# Reading a nanobody interface on a WXG100 helical protein

## The surface under the binder

The binder covers a helical face of the target, a stretch rich in acidic side chains with a few basic and polar ones between them. The target is a WXG100 family type VII secretion protein from Micromonosporaceae, and the binder is a nanobody, a single antibody domain. Structures and binding effects alike are computed predictions here; none of them is a laboratory measurement.

Target: MTLKAAEEALRSDAAMWDGVAHTTDLARQSAQGLTLTEHDLSWASAHTELQNTYDEIQQKIVMLLGEATEVFNGLSTALDQVANAYQTNDEAAAKKFKGVWDVRG

Starting design: QVQLQESGGGLVQPGGSLRLSCAASGSIVSNYSMGWYRQPPGKQREWVATIYSRGSTYYADSVKGRFAISRDNAKNTVYLQMNDLKPEDTAVYYCNARRGSAESWGQGTQVTVSS

Computed backbone of the complex, before any changes:
């Protein structure tokens, strides 16, 4: 008996959002590593204001991607919690109907 | 404010194994995205592995199949099992804890893979 299709779909969606969270986290890490290149650093050291502005924008992007990652992790967790509720309800329903369906056994 | 302390680094031969530990205090590791990063000599720090609060794990391509991150909630500790070590794995390894924009780092532990 496979009366767990709804639970499995929710857990699949949770895993999908978990993957989205991870992809967002990789983007955050990439953004965190986007410093001026060695050539850009030589040029940027003569233009300190530009480097400071670049650093500020980079840090804001890193912060936003970190917060987005947490939101996506939260969504994944919430879907698992709903799946757990379906599992619990399915078990309760199975217990209820077990006595009814034993007539022919 | 979570505090992190790495241990378990050392010198190993190519093909060898090490297990790094990251002991946390001040907060529970399962509330965080916990990760390992490494900084090879003369290079920028790079991501190695992450275990999210849900328990899912992800790895950099360069370590996939060789390294395993795990979590022991009872000991409030995260581990990095490193197998089939190569000279290019030589680096200072850092433990990291993140929740949203909040982030904490350990002090690092040196791993040297050399014959």
């Amino acid at each position: 008996m496979t009366l767990k299709a709804a639970e499995e779909a929710l857990r699949s969606d949770a895993a999908m959002w978990d993957g989205v969270a991870h992809t967002t986290d990789l983007a955050r890490q990439s953004a965190q590593g986007l410093t001026l290149t060695e050539h850009d650093l030589s040029w940027a050291s003569a233009h300190t204001e530009l480097q400071n502005t670049y650093d500020e924008i980079q840090q804001k992007i890193v912060m936003l991607l970190g917060e987005a990652t947490e939101v996506f992790n939260g969504l994944s967790t919430a879907l698992d919690q709903v799946a757990n509720a379906y599992q619990t309800n399915d078990e309760a329903a199975a217990k209820k109907f077990k006595g009814v369906w034993d007539v022919r056994g | 404010q979570v505090q992190l302390q790495e241990s378990g680094g050392g010198l190993v031969q190519p093909g060898g194994s090490l297990r790094l530990s990251c002991a946390a205090s001040g907060s529970i590791v399962s509330n965080y995205s916990m990760g390992w990063y490494r900084q090879p000599p003369g290079k920028q720090r790079e991501w190695v592995a992450t275990i999210y609060s849900r328990g899912s794990t992800y790895y950099a391509d360069s370590v996939k199949g060789r390294f395993a991150i795990s979590r022991d909630n009872a000991k409030n500790t995260v581990y990095l099992q490193m197998n089939d070590l190569k000279p290019e794995d030589t680096a200072v390894y850092y433990c990291n804890a993140r929740r949203g924009s909040a982030e904490s780092w350990g002090q690092g532990t040196q791993v040297t893979v050399s014959s």

Residues are numbered sequentially along each chain. On the target, D18, D25, E67, E70 and D80 supply negative charge, R28 supplies positive charge, and H22, N73 and S76 lie among them. The binder reaches this face with CDR2 and CDR3, helped by two framework residues: Y37 hydrogen-bonds to R28 and packs on Q29, while W47 packs on H22, L26 and Q29. Binder E103 forms a salt bridge with target R28. Each step below changes one binder residue in the working design, which at first is the starting design.

## CDR3 beside E70

G100 sits in CDR3, where its backbone hydrogen-bonds to target E70. Could G100->Y weaken the interaction with the target?

Yes, it likely weakens it, and the working design stays as it was. Y100 keeps the backbone hydrogen bond to E70, so the contacts alone do not explain the loss. The bulk of the new side chain may be the problem.

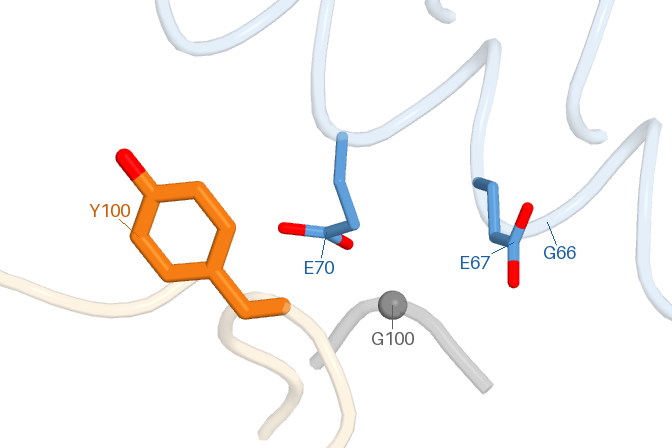
Close-up of G100->Y, with the old side chain in gray, the new one in orange and target residues G66, E67 and E70 in blue. In every panel, a dashed line is a polar contact in that particular model; only those that persist from model to model count as bonds in the text.

## CDR2 over H22 and D25

T50, at the start of CDR2, makes only a glancing contact with target D25. Would T50->Y be considered an affinity-maturing change?

No, it is predicted to erode affinity severely, so T50 stays. The model cannot place Y50 with confidence, which leaves no new contacts to read. A large ring probably fits poorly where a small threonine sat.

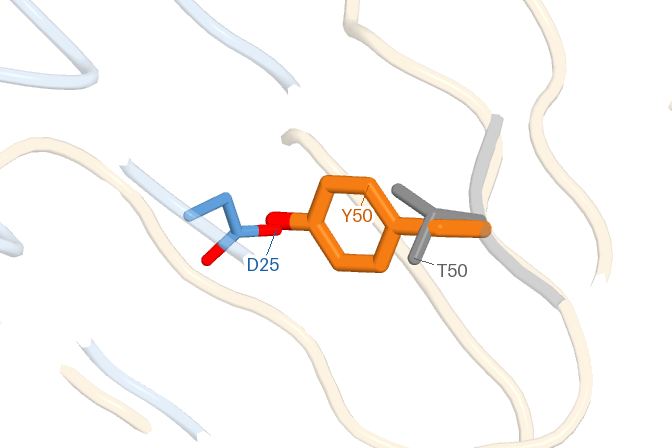
Close-up of T50->Y, the variant laid onto the earlier design's pose, with target residue D25 in blue.

Consider T50->R, which sets a long, positively charged side chain at the same place near D25. Does it raise, lower, or preserve binding to the target?

The prediction is that it lowers it, though less drastically than tyrosine does, and T50 is kept. R50 has no reliable position either. Opposite charge near D25 is evidently not enough here, and size is again the likelier obstacle.

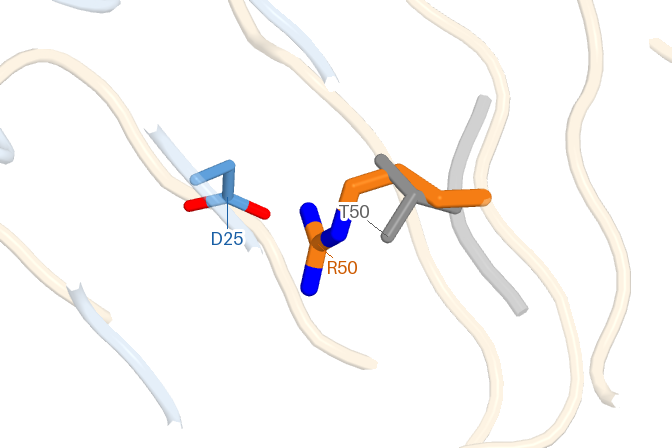
Close-up of T50->R, with the old side chain in gray, the new one in orange and target residue D25 in blue.

Y52 is a busier CDR2 residue: it hydrogen-bonds to target H22 and D25 and packs on both, as well as on N73. Thinking about Y52->F for the binder, which removes only the hydroxyl. Worth it?

Not for binding; no real change is expected, and the working design keeps Y52. F52 loses the hydrogen bonds but packs on D18, A21, H22 and N73. That retained packing may make up for the lost polar contacts.

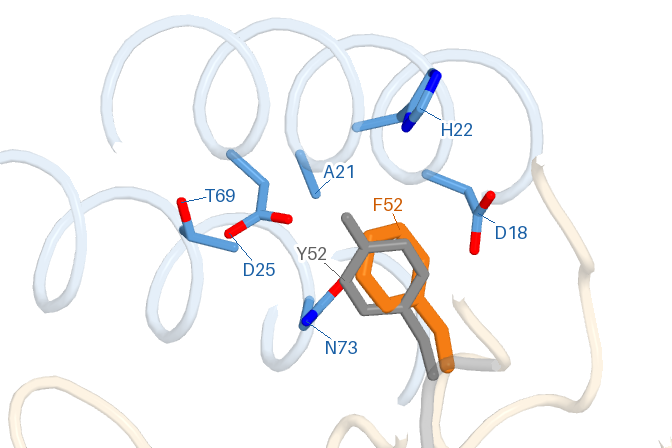
Close-up of Y52->F, with the old side chain in gray, the new one in orange and target residues D18, A21, H22, D25, T69 and N73 in blue.

## CDR3 and its charge near E70

R99 lies next to G100 and only grazes target E70. Does R99->Q, which keeps a polar side chain but drops the charge, weaken binding?

Yes, it is predicted to, and R99 remains. Q99 touches E70 as lightly as before, while Y58, over in CDR2, loses its packing on D18. Giving up a positive charge near an acidic residue is a plausible cause.

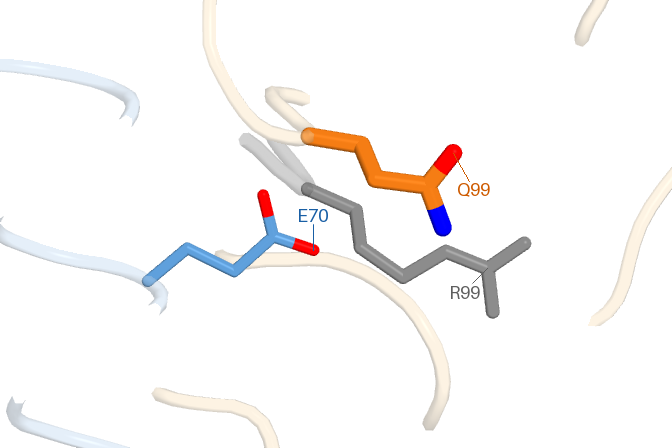
Close-up of R99->Q, with the old side chain in gray, the new one in orange and target residue E70 in blue.

Back at G100, whose backbone hydrogen-bonds to E70, the next candidate is a medium-sized aromatic side chain. Could G100->H weaken the interaction with the target?

Very likely, and by a large margin in the prediction; glycine stays in the working design. H100 cannot be positioned confidently, so the fate of the backbone bond is unclear. As with tyrosine, the added side chain may simply lack room.

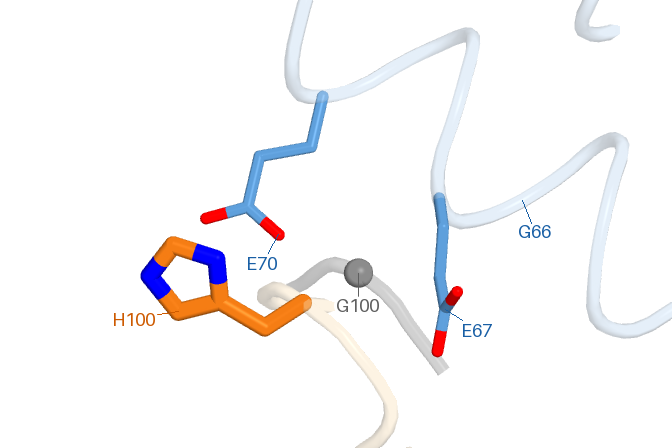
Close-up of G100->H, the variant laid onto the earlier design's pose, with target residues G66, E67 and E70 in blue.

## CDR2 from D18 to D80

S56 hydrogen-bonds to target D18. Would S56->E, which swaps a small neutral side chain for an acidic one, be considered an affinity-maturing change?

No, the prediction is that it erodes affinity, and S56 is retained. The model gives no dependable placement for E56. Its negative charge probably meets repulsion from D18.

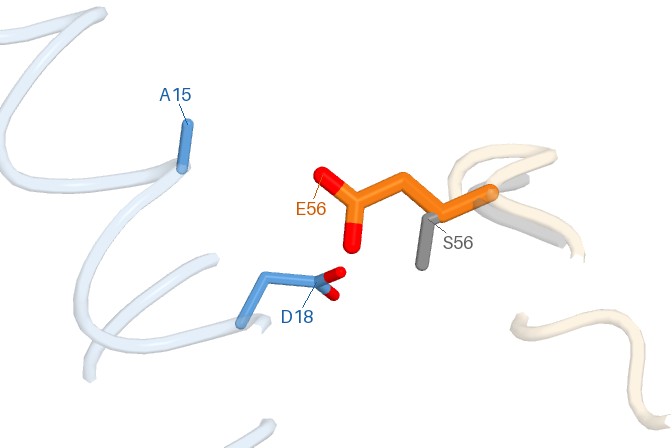
Close-up of S56->E, the variant laid onto the earlier design's pose, with target residues A15 and D18 in blue.

Y58, at the far end of CDR2, hydrogen-bonds to D18 and packs on D18 and H22. Consider Y58->R, which trades the aromatic ring for a positive charge. Does it raise, lower, or preserve binding to the target?

It is predicted to lower it sharply, so Y58 stays. R58 finds no trustworthy position. An arginine could in principle suit D18, so the likelier cost is the lost aromatic surface against H22.

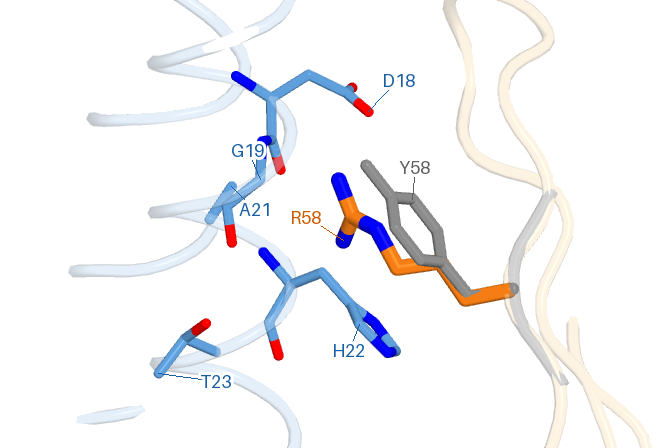
Close-up of Y58->R, the variant laid onto the earlier design's pose, with target residues D18, G19, A21, H22 and T23 in blue.

R54 forms a salt bridge with target D80, hydrogen-bonds to S76, and packs on A14 and S76. Thinking about R54->Q, which stays polar but loses the charge. Worth it?

Probably not; binding is predicted to fall a long way, and the working design holds on to R54. Q54 has no confident placement. A neutral glutamine cannot form the salt bridge with D80, which is the likely reason.

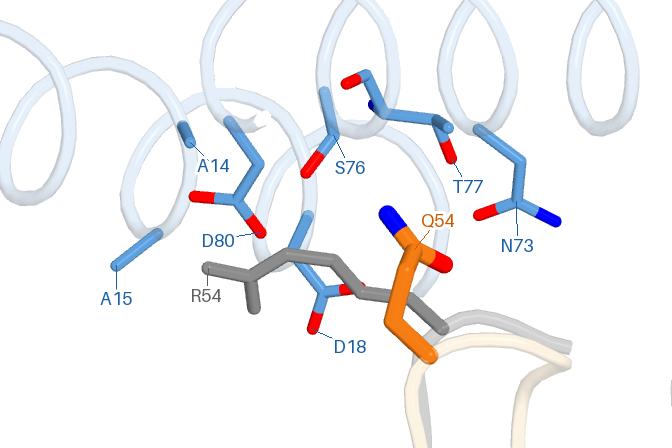
Close-up of R54->Q, the variant laid onto the earlier design's pose, with target residues A14, A15, D18, N73, S76, T77 and D80 in blue.

Y52 returns, with its hydrogen bonds to H22 and D25 and its packing on H22, D25 and N73. Does Y52->D, which puts a short acidic side chain there, weaken binding?

Yes, and the predicted drop is large; Y52 is kept. D52 cannot be placed reliably. A negative charge close to D25 and D18 is likely to be repelled.

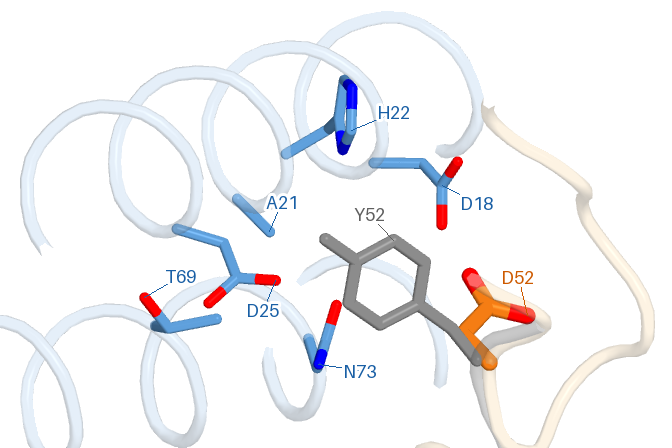
Close-up of Y52->D, the variant laid onto the earlier design's pose, with target residues D18, A21, H22, D25, T69 and N73 in blue.

Serine is about as small as aspartate but carries no charge. Could Y52->S, which also gives up the tyrosine's contacts with H22, D25 and N73, weaken the interaction with the target?

Unlikely; binding should stay similar, and the working design is unchanged. S52 hydrogen-bonds to D18, and R98 in CDR3 now packs on D25, which may offset what is lost. Set beside the aspartate result, this suggests that the acid's charge does more harm than the missing ring.

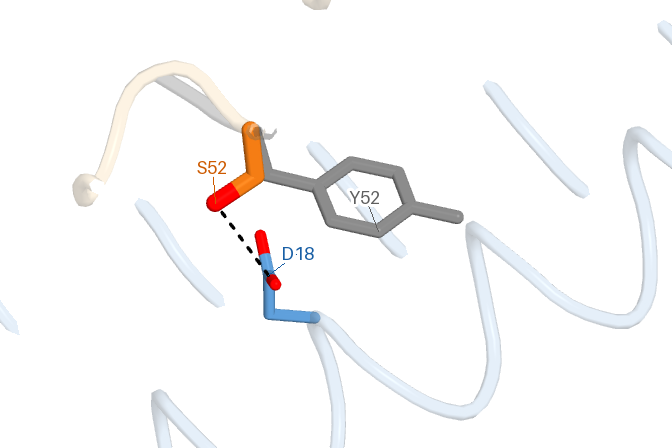
Close-up of Y52->S, the old binder laid onto the new pose, with target residue D18 in blue.

## Both loops, from D18 to E70

G100 comes up again, still held to E70 by its backbone hydrogen bond. Would G100->S, a much smaller addition than tyrosine or histidine, be considered an affinity-maturing change?

No, affinity is predicted to erode, and glycine stays. S100 only brushes E70, and the hydrogen bond is gone. That loss may contribute, but Y100 kept the bond and also fared worse, so even a small side chain seems unwelcome.

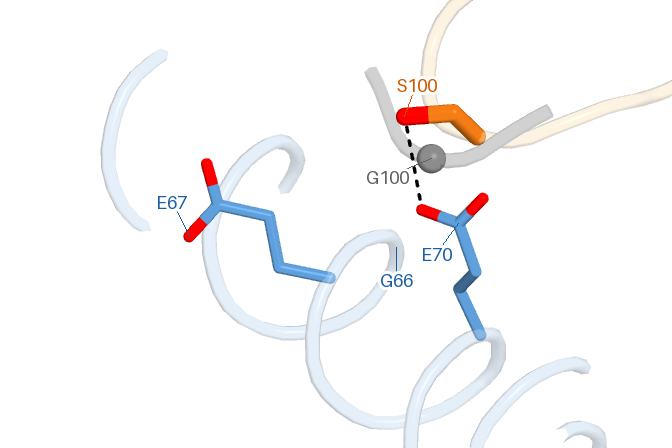
Close-up of G100->S, with the old side chain in gray, the new one in orange and target residues G66, E67 and E70 in blue.

R98 in CDR3 makes a salt bridge with target D25, yet it also packs on R28, a residue of like charge. Consider R98->F. Does it raise, lower, or preserve binding to the target?

It is predicted to raise it, so F98 enters the working design. F98 packs on R28, G66 and T69; nearby, R99 now packs on E70 and E103 hydrogen-bonds to Q32. Relief from the clash of like charges, together with the new aromatic packing, probably outweighs the lost salt bridge.

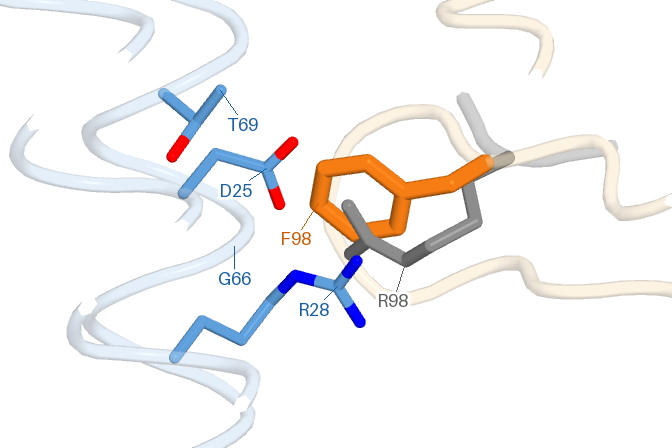
Close-up of R98->F, with the old side chain in gray, the new one in orange and target residues D25, R28, G66 and T69 in blue.

With F98 in place, Y52 still contacts H22, D25 and N73. Thinking about Y52->E for the binder, an acid one carbon longer than aspartate. Worth it?

Probably not; a steep fall in binding is predicted, and Y52 is kept. E52 has no dependable position. Repulsion from D18 and D25 is again the likely cause.

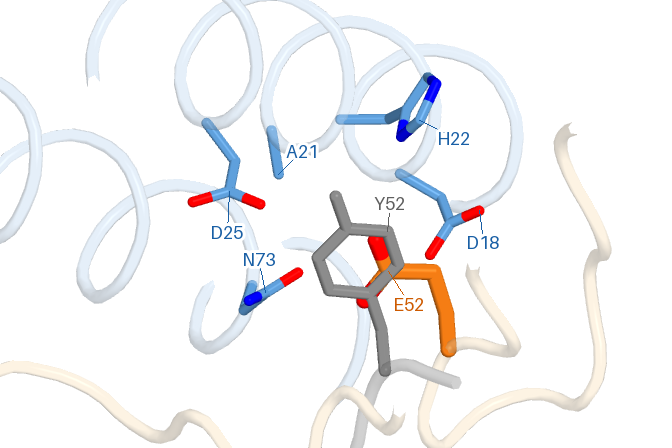
Close-up of Y52->E, with the old side chain in gray, the new one in orange and target residues D18, A21, H22, D25 and N73 in blue.

F98 packs on target R28, G66 and T69. Does F98->K, which restores a positive charge at this position, weaken binding?

Yes, strongly, according to the prediction, and F98 stays. The model cannot settle K98. Lysine gives up the aromatic surface and brings a positive charge back beside R28, and either could account for the loss.

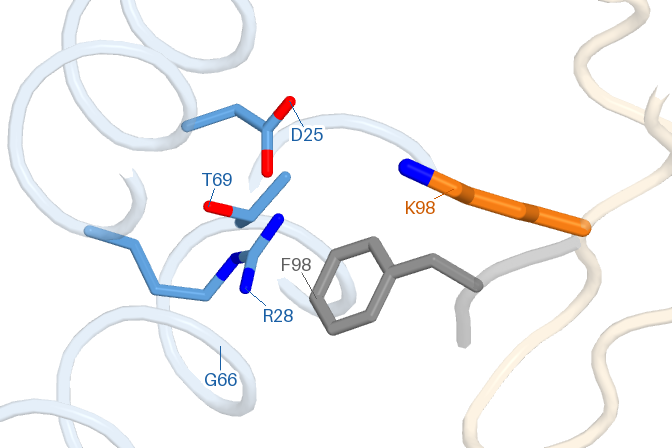
Close-up of F98->K, with the old side chain in gray, the new one in orange and target residues D25, R28, G66 and T69 in blue.

S53, between Y52 and R54 in CDR2, has only slight contact with target N73 and T77. Could S53->P weaken the interaction with the target?

Unlikely; it should strengthen it, and P53 joins F98 in the working design. P53 packs on N73, R54 gains a salt bridge with D18, and S56 packs on D18, while Y58 gives up its hydrogen bond to D18. The extra contacts, especially the opposite charges of R54 and D18, plausibly outweigh that loss.

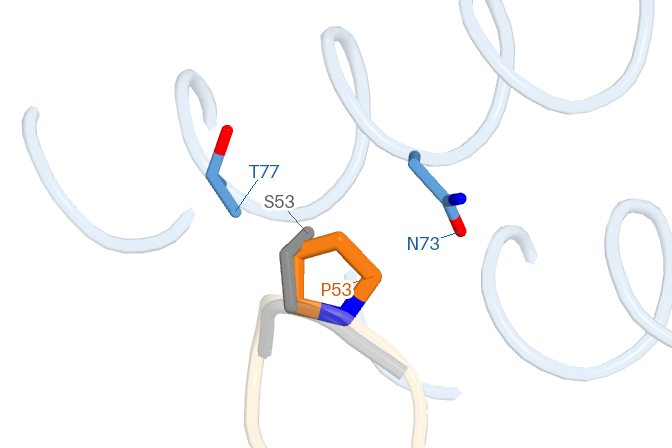
Close-up of S53->P, with the old side chain in gray, the new one in orange and target residues N73 and T77 in blue.

## The assembled interface

The best design overall carries two mutations, R98->F and S53->P, and its predicted binding is far better than that of the starting design. R54 now bridges both D18 and D80, R99 forms a salt bridge with E70, and Y58 hydrogen-bonds to the backbone of G19.

Best design: QVQLQESGGGLVQPGGSLRLSCAASGSIVSNYSMGWYRQPPGKQREWVATIYPRGSTYYADSVKGRFAISRDNAKNTVYLQMNDLKPEDTAVYYCNAFRGSAESWGQGTQVTVSS

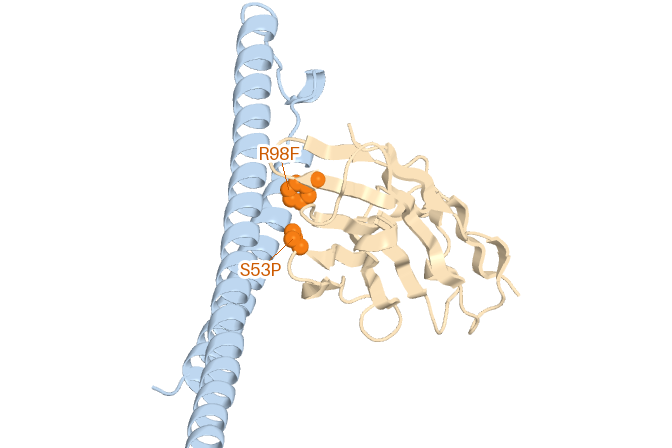
The whole final complex, with the target in pale blue, the binder in pale orange and the side chains that differ from the start as orange spheres.

## What this target wants from a binder

The predictions favor a binder that answers the target's acidic face with well-placed positive charge. R54 matters most clearly, reaching D80 and later D18, and R99 near E70 also seems worth keeping. Charge has to suit its place, though: arginine fails at positions 50 and 58, even with acids nearby.

Acidic side chains are best avoided near D18 and D25, as both acids at position 52 and the one at 56 suggest. Position 52 otherwise looks tolerant, since tyrosine, phenylalanine and serine are predicted to bind about equally well. E103 is the useful exception among acids, because it faces R28.

Beside R28, position 98 favors an aromatic side chain over a positive one. Y58 also appears to earn its place through its ring against H22. Position 53 favors proline over serine, and position 50 favors small threonine over the two large residues tried. Position 100 favors glycine, since every side chain tried there is predicted to cost binding. Y37 and W47 contact the target throughout but are never varied, so their importance remains an inference from contacts alone.